The target is a Lreu_0056 family protein from Limosilactobacillus, and the sequence shown may be only one domain of it.

Target sequence: MQETSQKSRLRLTDQQLSILVGLAMDPKWLTEQLNSNQLVYGVIKPSDTVPKGIGENESFLIAAGERQRIIYFSVNEDQTVEIKDSQNNQIRRKKEVTVKQLVRRFYQTSKQQQQVNELVSELRTE

The binder is a nanobody, and its residues are numbered sequentially along the chain shown.

Starting nanobody sequence: QVQLQESGGGLVQAGGSLRLSCAASGNLSNIIRMGWYRQAPGKEREFVASISLNGRTRYADSVKGRFTISRDNAKNTVYLQMNSLKPEDTAVYYCAVLKVSDDDSGKLYDYWGQGTQVTVSS

Computed backbone of the complex, before any changes:
Amino acid sequence: MQETSQKSRLRLTDQQLSILVGLAMDPKWLTEQLNSNQLVYGVIKPSDTVPKGIGENESFLIAAGERQRIIYFSVNEDQTVEIKDSQNNQIRRKKEVTVKQLVRRFYQTSKQQQQVNELVSELRTE
Amino acid sequence: QVQLQESGGGLVQAGGSLRLSCAASGNLSNIIRMGWYRQAPGKEREFVASISLNGRTRYADSVKGRFTISRDNAKNTVYLQMNSLKPEDTAVYYCAVLKVSDDDSGKLYDYWGQGTQVTVSS
Repeated sequence: MQETSQKSRLRLTDQQLSILVGLAMDPKWLTEQLNSNQLVYGVIKPSDTVPKGIGENESFLIAAGERQRIIYFSVNEDQTVEIKDSQNNQIRRKKEVTVKQLVRRFYQTSKQQQQVNELVSELRTE
Repeated sequence: QVQLQESGGGLVQAGGSLRLSCAASGNLSNIIRMGWYRQAPGKEREFVASISLNGRTRYADSVKGRFTISRDNAKNTVYLQMNSLKPEDTAVYYCAVLKVSDDDSGKLYDYWGQGTQVTVSS
């Protein structure tokens, strides 16, 4: 499904949103994992073991083969994004932003969108 | 600031080959990938090929199987080997670098060379 330039209300794919979250939380880590083909996007399943405070159906970014760092996030109905940065199975940092804030920072111009979509093309999916 | 210098362009007959080089200098920290784009007269600039720092490559469909991108990390140089050239490949070829900023802003920047002309005669 193609996104059009006239879309006014932030119809991001899950993968696009995950890249914006990564850029907001740790852009150097994000780019290192992408450059090494290690960055994976996924969604928490009922059978997954997660830190306290992480629920079913939350999204995550992780480096494949290493479980030291995981960035979890979820989007609320009011378009707030709750981000929980985990190290060694402990939430170390929490952040709340809006989808609009992420778009304004990283996905506003056509150039920014092209750049982010290039990163999305390198993202692995579970 | 990143400086990019392309070389290797020229005139070649259809079916021929050229090898483009792009030397990068300046602040080379936090580079995500390097690549080649091209622009023919009256057309928009289009993606040709890219290579990430771990060596993973991507190609536009129109050049797959004919063009090969490679990198020499010791020289901070990326190459585009262009084989089986067609008149449709005629364009100015630009080297580009995508970086993330050195600070915590997470902003992405691209840098471009001045371009090198490739002309393929029939």

The structures come from a prediction model, and the effect of each sequence change is inferred from how that model rates the interface; nothing here is measured in the laboratory.

The first round puts glutamate in place of Tyr109, near the end of the nanobody's CDR3. The prediction hardly moves, and the starting design stays the reference. Tyr109 makes only marginal contact with the target's Gln115, and Glu109 does no more. Swapping a large aromatic ring for a negative charge probably matters little here because the side chain has so little to do with the target.

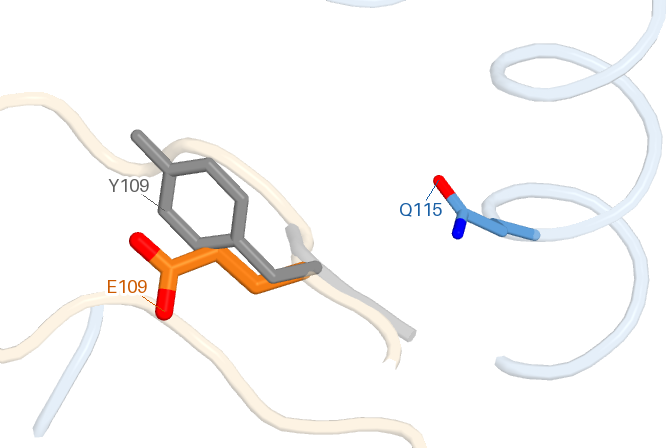
Glutamate in place of Tyr109 near target residue Gln115, with the old side chain in gray, the new one in orange and the target in blue. Throughout, dashed lines are the polar contacts of just the one model drawn; the text counts only contacts that most of the models share.

The second round puts tyrosine in place of Leu53 in CDR2. This design comes out ahead in the prediction and becomes the new reference, so Tyr53 is carried forward. Leu53 only grazes the target's Asn35, whereas Tyr53 lies firmly against it. The likely gain is surface: a broad aromatic ring that also carries a hydroxyl can cover a polar asparagine better than a smaller, purely greasy side chain. The nanobody's Arg56 and Arg58 each give up a contact in the new model, so the improvement is not simply a matter of adding contacts.

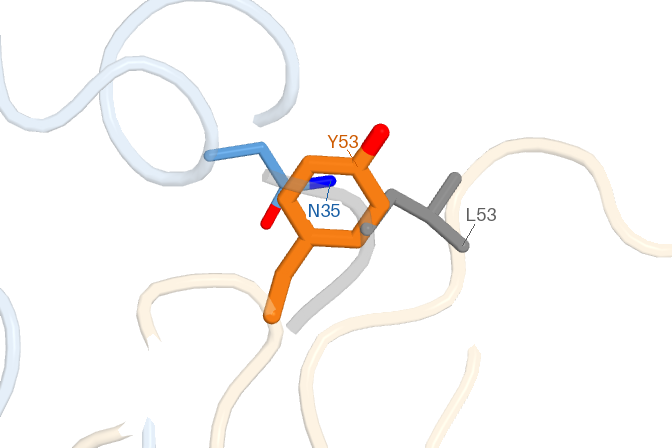
Tyrosine in place of Leu53, beside target residue Asn35.

Next, leucine takes the place of Arg58, also in CDR2. The modelled interaction gets much weaker, and the reference keeps its arginine. In the reference, Arg58 forms a salt bridge with the target's Glu118. Leu58 still rests against that glutamate but cannot pair with its charge, which plausibly accounts for much of the loss. The nanobody's Leu98 and Leu108 also lose contacts with the target's helices, while a few new contacts elsewhere do not make up the difference.

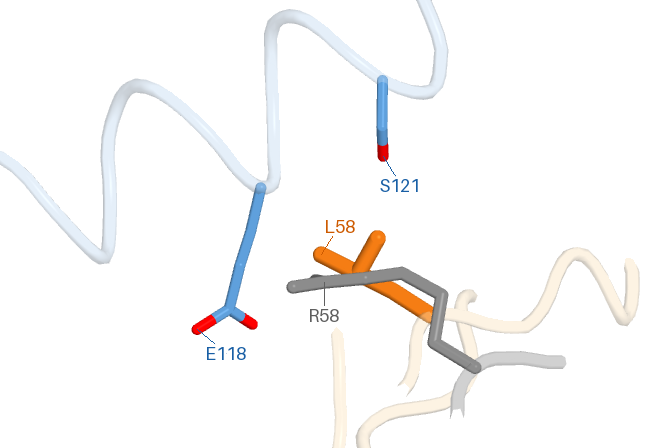
Leucine in place of Arg58, with target residues Glu118 and Ser121.

The fourth round makes two changes together: phenylalanine in place of Ser52 in CDR2, and glutamate in place of Tyr109 in CDR3. The pair comes out far ahead in the prediction, and both changes pass into the new reference. Position 52 touches the target's Glu122 before and after, but phenylalanine brings a much larger surface to the contact. Glu109 remains at the margin of Gln115, just as Tyr109 was. Since the glutamate made almost no difference in the starting design, Phe52 is the likelier source of the gain, though it was not tried alone and the two may act together.

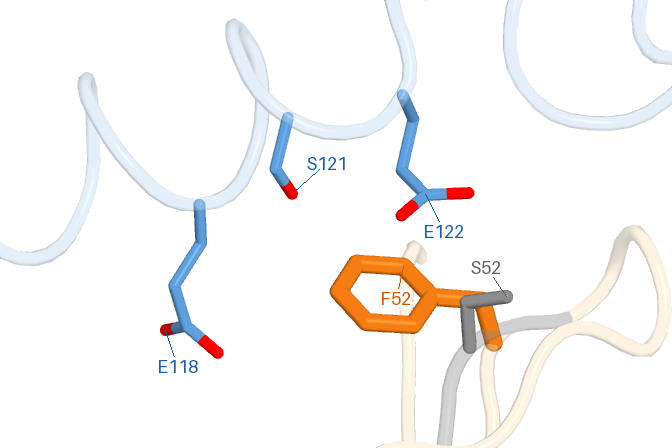
Phenylalanine in place of Ser52, with target residues Glu118, Ser121 and Glu122.

Attention now moves to Gly106 in CDR3, where serine is put in its place. The design falls far behind the reference, which is kept. Gly106 sits close to the target's Leu23, Pro27 and Phe106 without making much contact, and the model cannot place Ser106 with any confidence. Even this small side chain may be more than the tight spot allows.

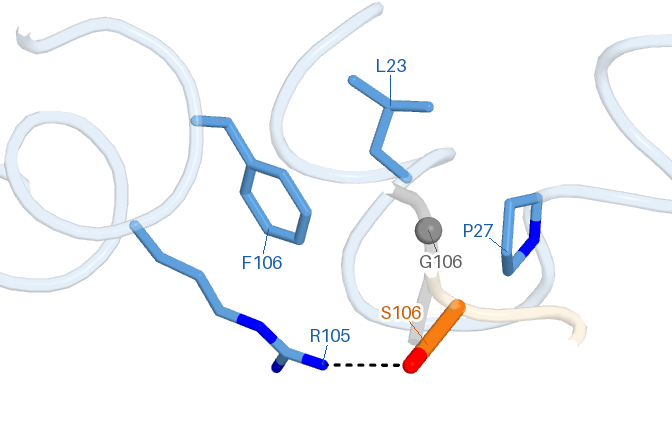
Serine in place of Gly106, near target residues Leu23, Pro27, Arg105 and Phe106.

Another paired round follows, with tyrosine in place of Ile31 in CDR1 and leucine in place of Phe52 in CDR2. Together they leave the modelled interaction much weaker, so Ile31 and Phe52 stay. The hydrogen bond from the backbone of residue 31 to the target's Asn35 survives, and Leu52 still touches Glu122. The losses appear at neighbors: Ile32 leaves Thr31, Asn54 leaves Asn35 and Leu98 leaves Glu118. A bulkier residue 31 may disturb its surroundings, and leucine offers less surface than phenylalanine, but the round cannot say which change costs more.

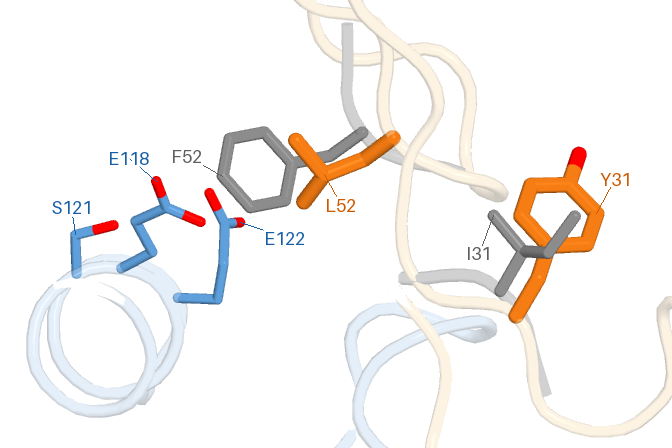
Tyrosine in place of Ile31 and leucine in place of Phe52, with target residues Glu118, Ser121 and Glu122.

In CDR1, asparagine now stands in place of Arg33. The prediction drops sharply, and the arginine remains. Arg33 forms a salt bridge with the target's Glu118 in the reference; Asn33 keeps a hydrogen bond to the same residue but has no charge to offer. The result suggests that a polar partner alone is a poor substitute for a positive one beside this glutamate. Leu98 also loses its contact with Glu118.

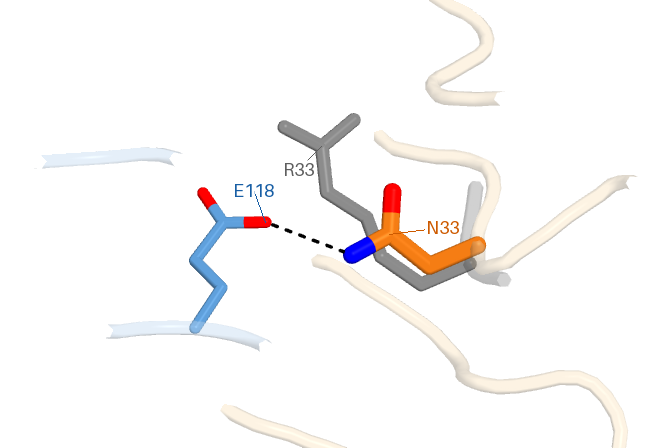
Asparagine in place of Arg33, beside target residue Glu118.

The eighth round returns to Gly106 and puts tryptophan in its place. This, too, ends far behind the reference, which does not change. The glycine lies near Leu23, Pro27 and Phe106 of the target, a greasy neighborhood that might seem to welcome an aromatic ring, yet the model finds no dependable position for Trp106. Size is the probable obstacle, since tryptophan is the bulkiest side chain of all.

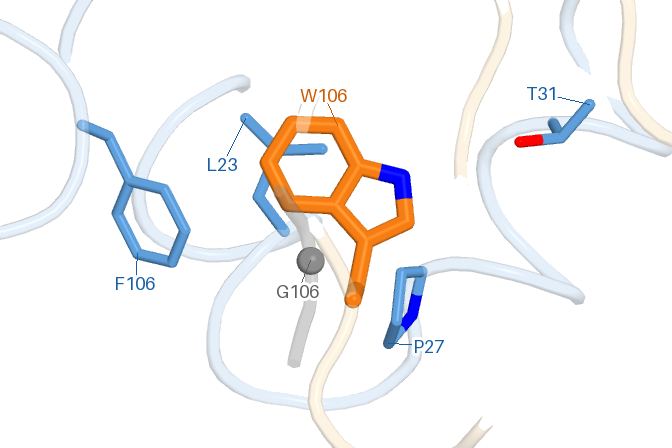
Tryptophan in place of Gly106, laid onto the earlier design's pose, with target residues Leu23, Pro27, Thr31 and Phe106.

Two changes come next: proline in place of Ile32 in CDR1, and arginine in place of Tyr53 in CDR2. The design falls far behind, and neither change is kept. Ile32 normally lies against the target's Thr31 and Leu119, and Tyr53 against Asn35; neither replacement is placed reliably. Proline restricts the backbone and arginine lacks an aromatic ring, so either could do harm, but this round does not separate them.

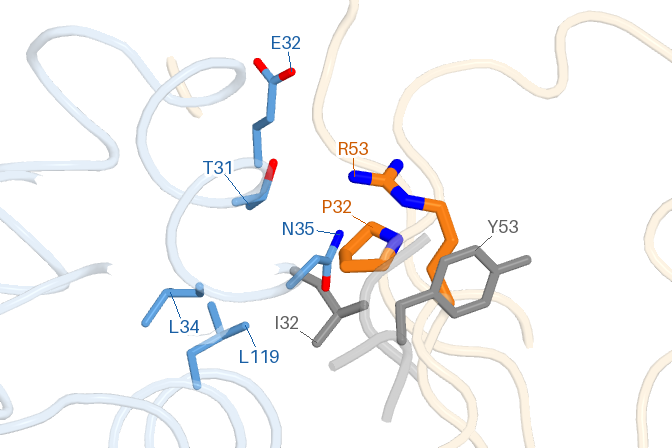
Proline in place of Ile32 and arginine in place of Tyr53, with target residues Thr31, Glu32, Leu34, Asn35 and Leu119.

Another pair puts glutamine in place of Tyr53 in CDR2 and isoleucine in place of Leu98 in CDR3. The modelled interaction is again much weaker, and the reference stands. Tyr53 covers Asn35, while Leu98 rests on the target's Gln115 and Glu118; both replacements lose a confident position. Glutamine gives up the aromatic surface, and isoleucine, though equally greasy, has a different shape. The share of the loss due to each remains open.

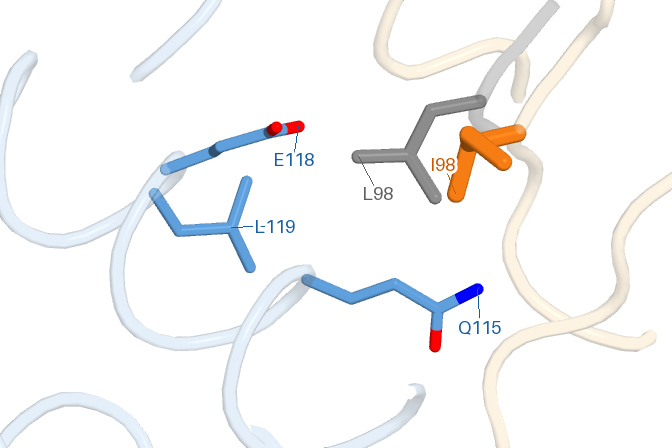
Isoleucine in place of Leu98, with target residues Gln115, Glu118 and Leu119.

Gly106 is then replaced by leucine. The outcome is far worse than the reference, and the glycine stays. Leucine should suit the company of Leu23, Pro27 and Phe106 on chemical grounds, but its position is not settled in the model. Greasy character does not seem to compensate for the added bulk.

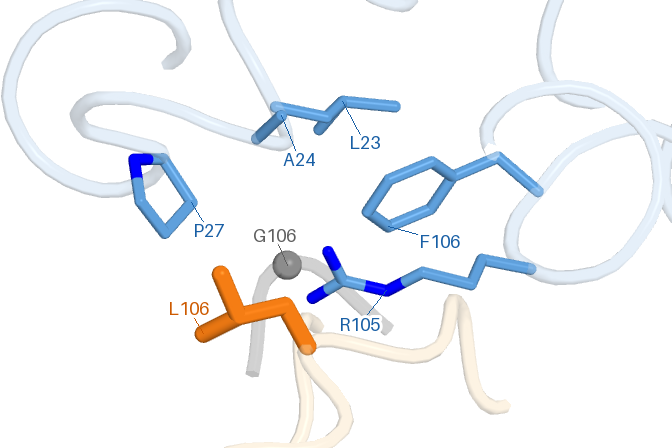
Leucine in place of Gly106, near target residues Leu23, Ala24, Pro27, Arg105 and Phe106.

Further along CDR3, glutamine takes the place of Leu108. The prediction falls far behind, so Leu108 remains. That leucine lies against the target's Gln115, Val116 and Leu119. Gln108 still touches Gln115 and gains hydrogen bonds to the backbone of Phe106 and Val116, but its packing against Val116 and Leu119 is gone. The new hydrogen bonds apparently do not repay the lost greasy contact.

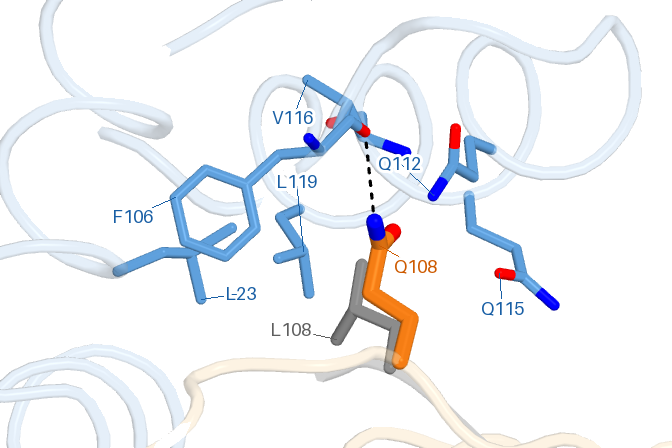
Glutamine in place of Leu108, with target residues Leu23, Phe106, Gln112, Gln115, Val116 and Leu119.

The following round puts asparagine in place of Leu98, with no second change. It ends far behind the reference, and the leucine is retained. Leu98 rests on Gln115 and Glu118, whereas Asn98 has no well-defined place in the model. Asparagine is shorter and more polar, so it probably cannot supply the same greasy surface.

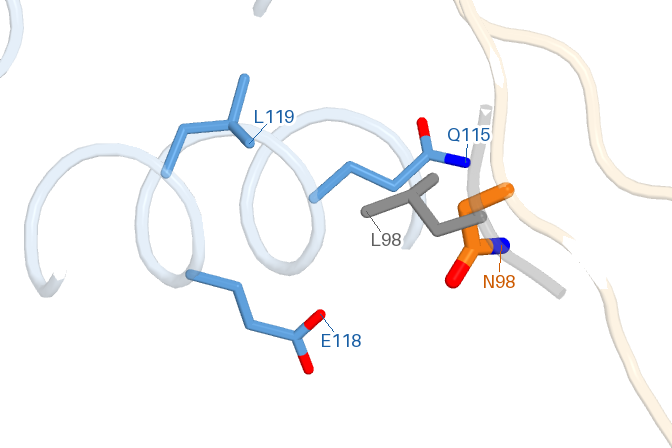
Asparagine in place of Leu98, with target residues Gln115, Glu118 and Leu119.

Aspartate in place of Asn54 in CDR2 is now combined with phenylalanine in place of Leu98 in CDR3. The two together score far behind, and both original residues stay. Asn54 touches Asn35 and hydrogen-bonds to the target's Glu122. Asp54 still lies against Asn35, reaches Ser36 and gains a hydrogen bond between its backbone and that of Asn35, but the bond to Glu122 disappears, as might be expected when two negative charges meet. Phe98 holds no steady contact with the target. Either change could contribute to the drop.

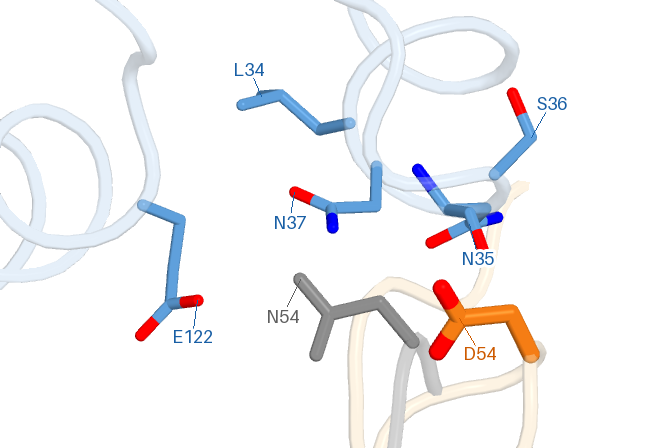
Aspartate in place of Asn54, with target residues Leu34, Asn35, Ser36, Asn37 and Glu122.

Arginine in place of Tyr53 is now made by itself. The modelled interaction becomes much weaker, and Tyr53 stays in the reference. So this change is enough to spoil the prediction without the proline that accompanied it earlier. Arg53 still lies against Asn35, but contacts made by Ile32, Leu98 and Leu108 are lost nearby. The likely shortcoming is the missing aromatic ring, since touching Asn35 is evidently not sufficient.

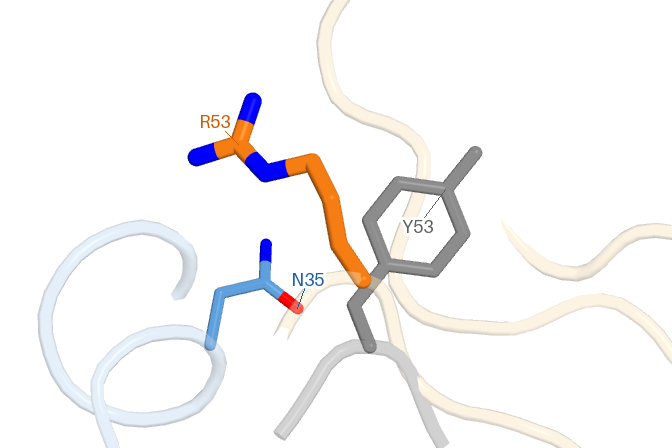
Arginine in place of Tyr53, beside target residue Asn35.

Also in CDR2, leucine takes the place of Arg56. The design comes out far behind, and the arginine is kept. Arg56 forms a salt bridge with Glu122 and a hydrogen bond to the backbone of Ser121; Leu56 can make neither, and the model does not place it confidently. A greasy side chain seems badly matched to this polar, acidic patch.

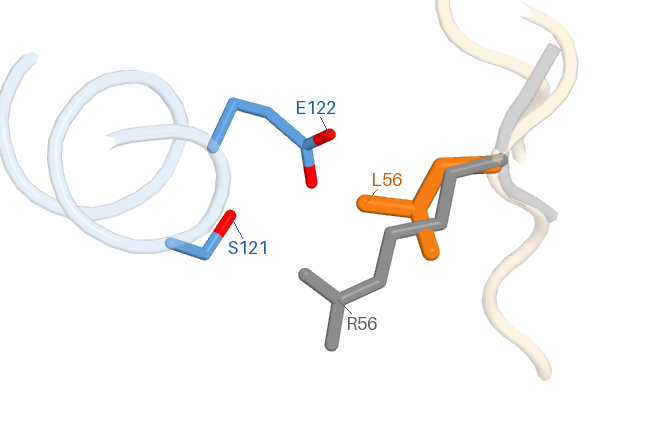
Leucine in place of Arg56, laid onto the earlier design's pose, with target residues Ser121 and Glu122.

At the same position, serine now stands in place of Arg56. This design comes out ahead in the prediction, and Ser56 enters the new reference. The salt bridge with Glu122 and the bond to Ser121 are gone, leaving one hydrogen bond from Ser56 to Glu122. Serine's polarity may explain why it fares better than leucine, but the contacts do not show why it should surpass arginine.

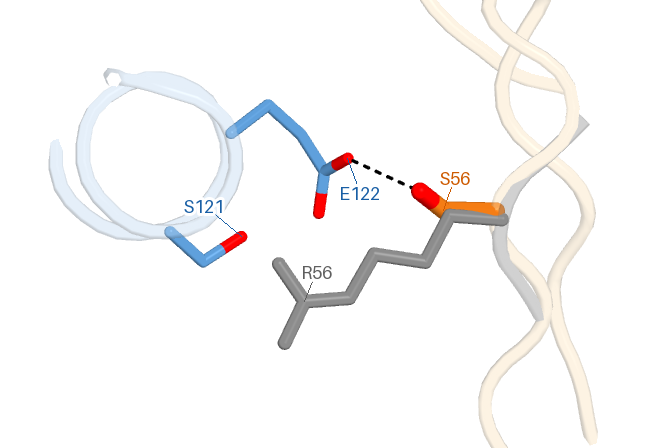
Serine in place of Arg56, with target residues Ser121 and Glu122.

The last round puts valine in place of Gly106. It falls far behind the reference, which remains unchanged. Val106 does settle against the target's Pro27, and new hydrogen bonds appear from Asn54 and Arg58. Against that, Ile32 leaves Thr31 and Asp110 loses its salt bridge with the target's Lys111. A side chain here may gain a local contact at the expense of the wider fit.

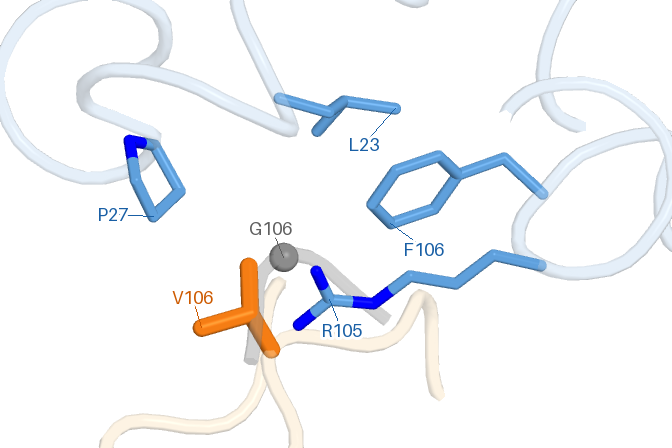
Valine in place of Gly106, near target residues Leu23, Pro27, Arg105 and Phe106.

The best design overall is therefore the one carrying Phe52, Tyr53, Ser56 and Glu109, predicted to be far better than the start.

Final nanobody sequence: QVQLQESGGGLVQAGGSLRLSCAASGNLSNIIRMGWYRQAPGKEREFVASIFYNGSTRYADSVKGRFTISRDNAKNTVYLQMNSLKPEDTAVYYCAVLKVSDDDSGKLEDYWGQGTQVTVSS

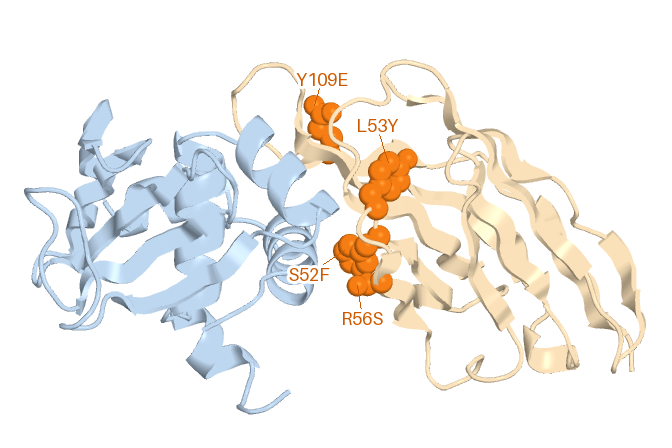
The whole final complex, with the target in pale blue, the nanobody in pale orange and the side chains that differ from the start as orange spheres.

What the predictions favor is a nanobody that matches a mostly helical surface where greasy patches lie beside acidic ones. CDR3 supplies leucines at 98 and 108 against Gln115, Glu118, Val116 and Leu119. Polar replacements made alone at either position fare badly; isoleucine and phenylalanine at 98 were tried only alongside other changes, so their own effects are uncertain. At 53, a tyrosine over Asn35 is favored over leucine and, in a direct test, over arginine; glutamine's case is less clear because it came with another change. Phenylalanine at 52 looks helpful beside Glu118 and Glu122, though it was never tested apart from a companion.

The target's glutamates call for positive charge at 33 and 58, where neutral replacements lose much ground. This is not a rule for every nearby position: at 56, small, polar serine is predicted to do better than arginine, and leucine much worse. Asn54 also bonds to Glu122, and aspartate there is a doubtful choice, though its effect was not isolated. Position 109 appears tolerant. Position 106 is the clearest thing to leave alone, since serine, valine, leucine and tryptophan all weaken the prediction greatly; glycine is the choice it favors. Whether the final design binds in reality remains unknown.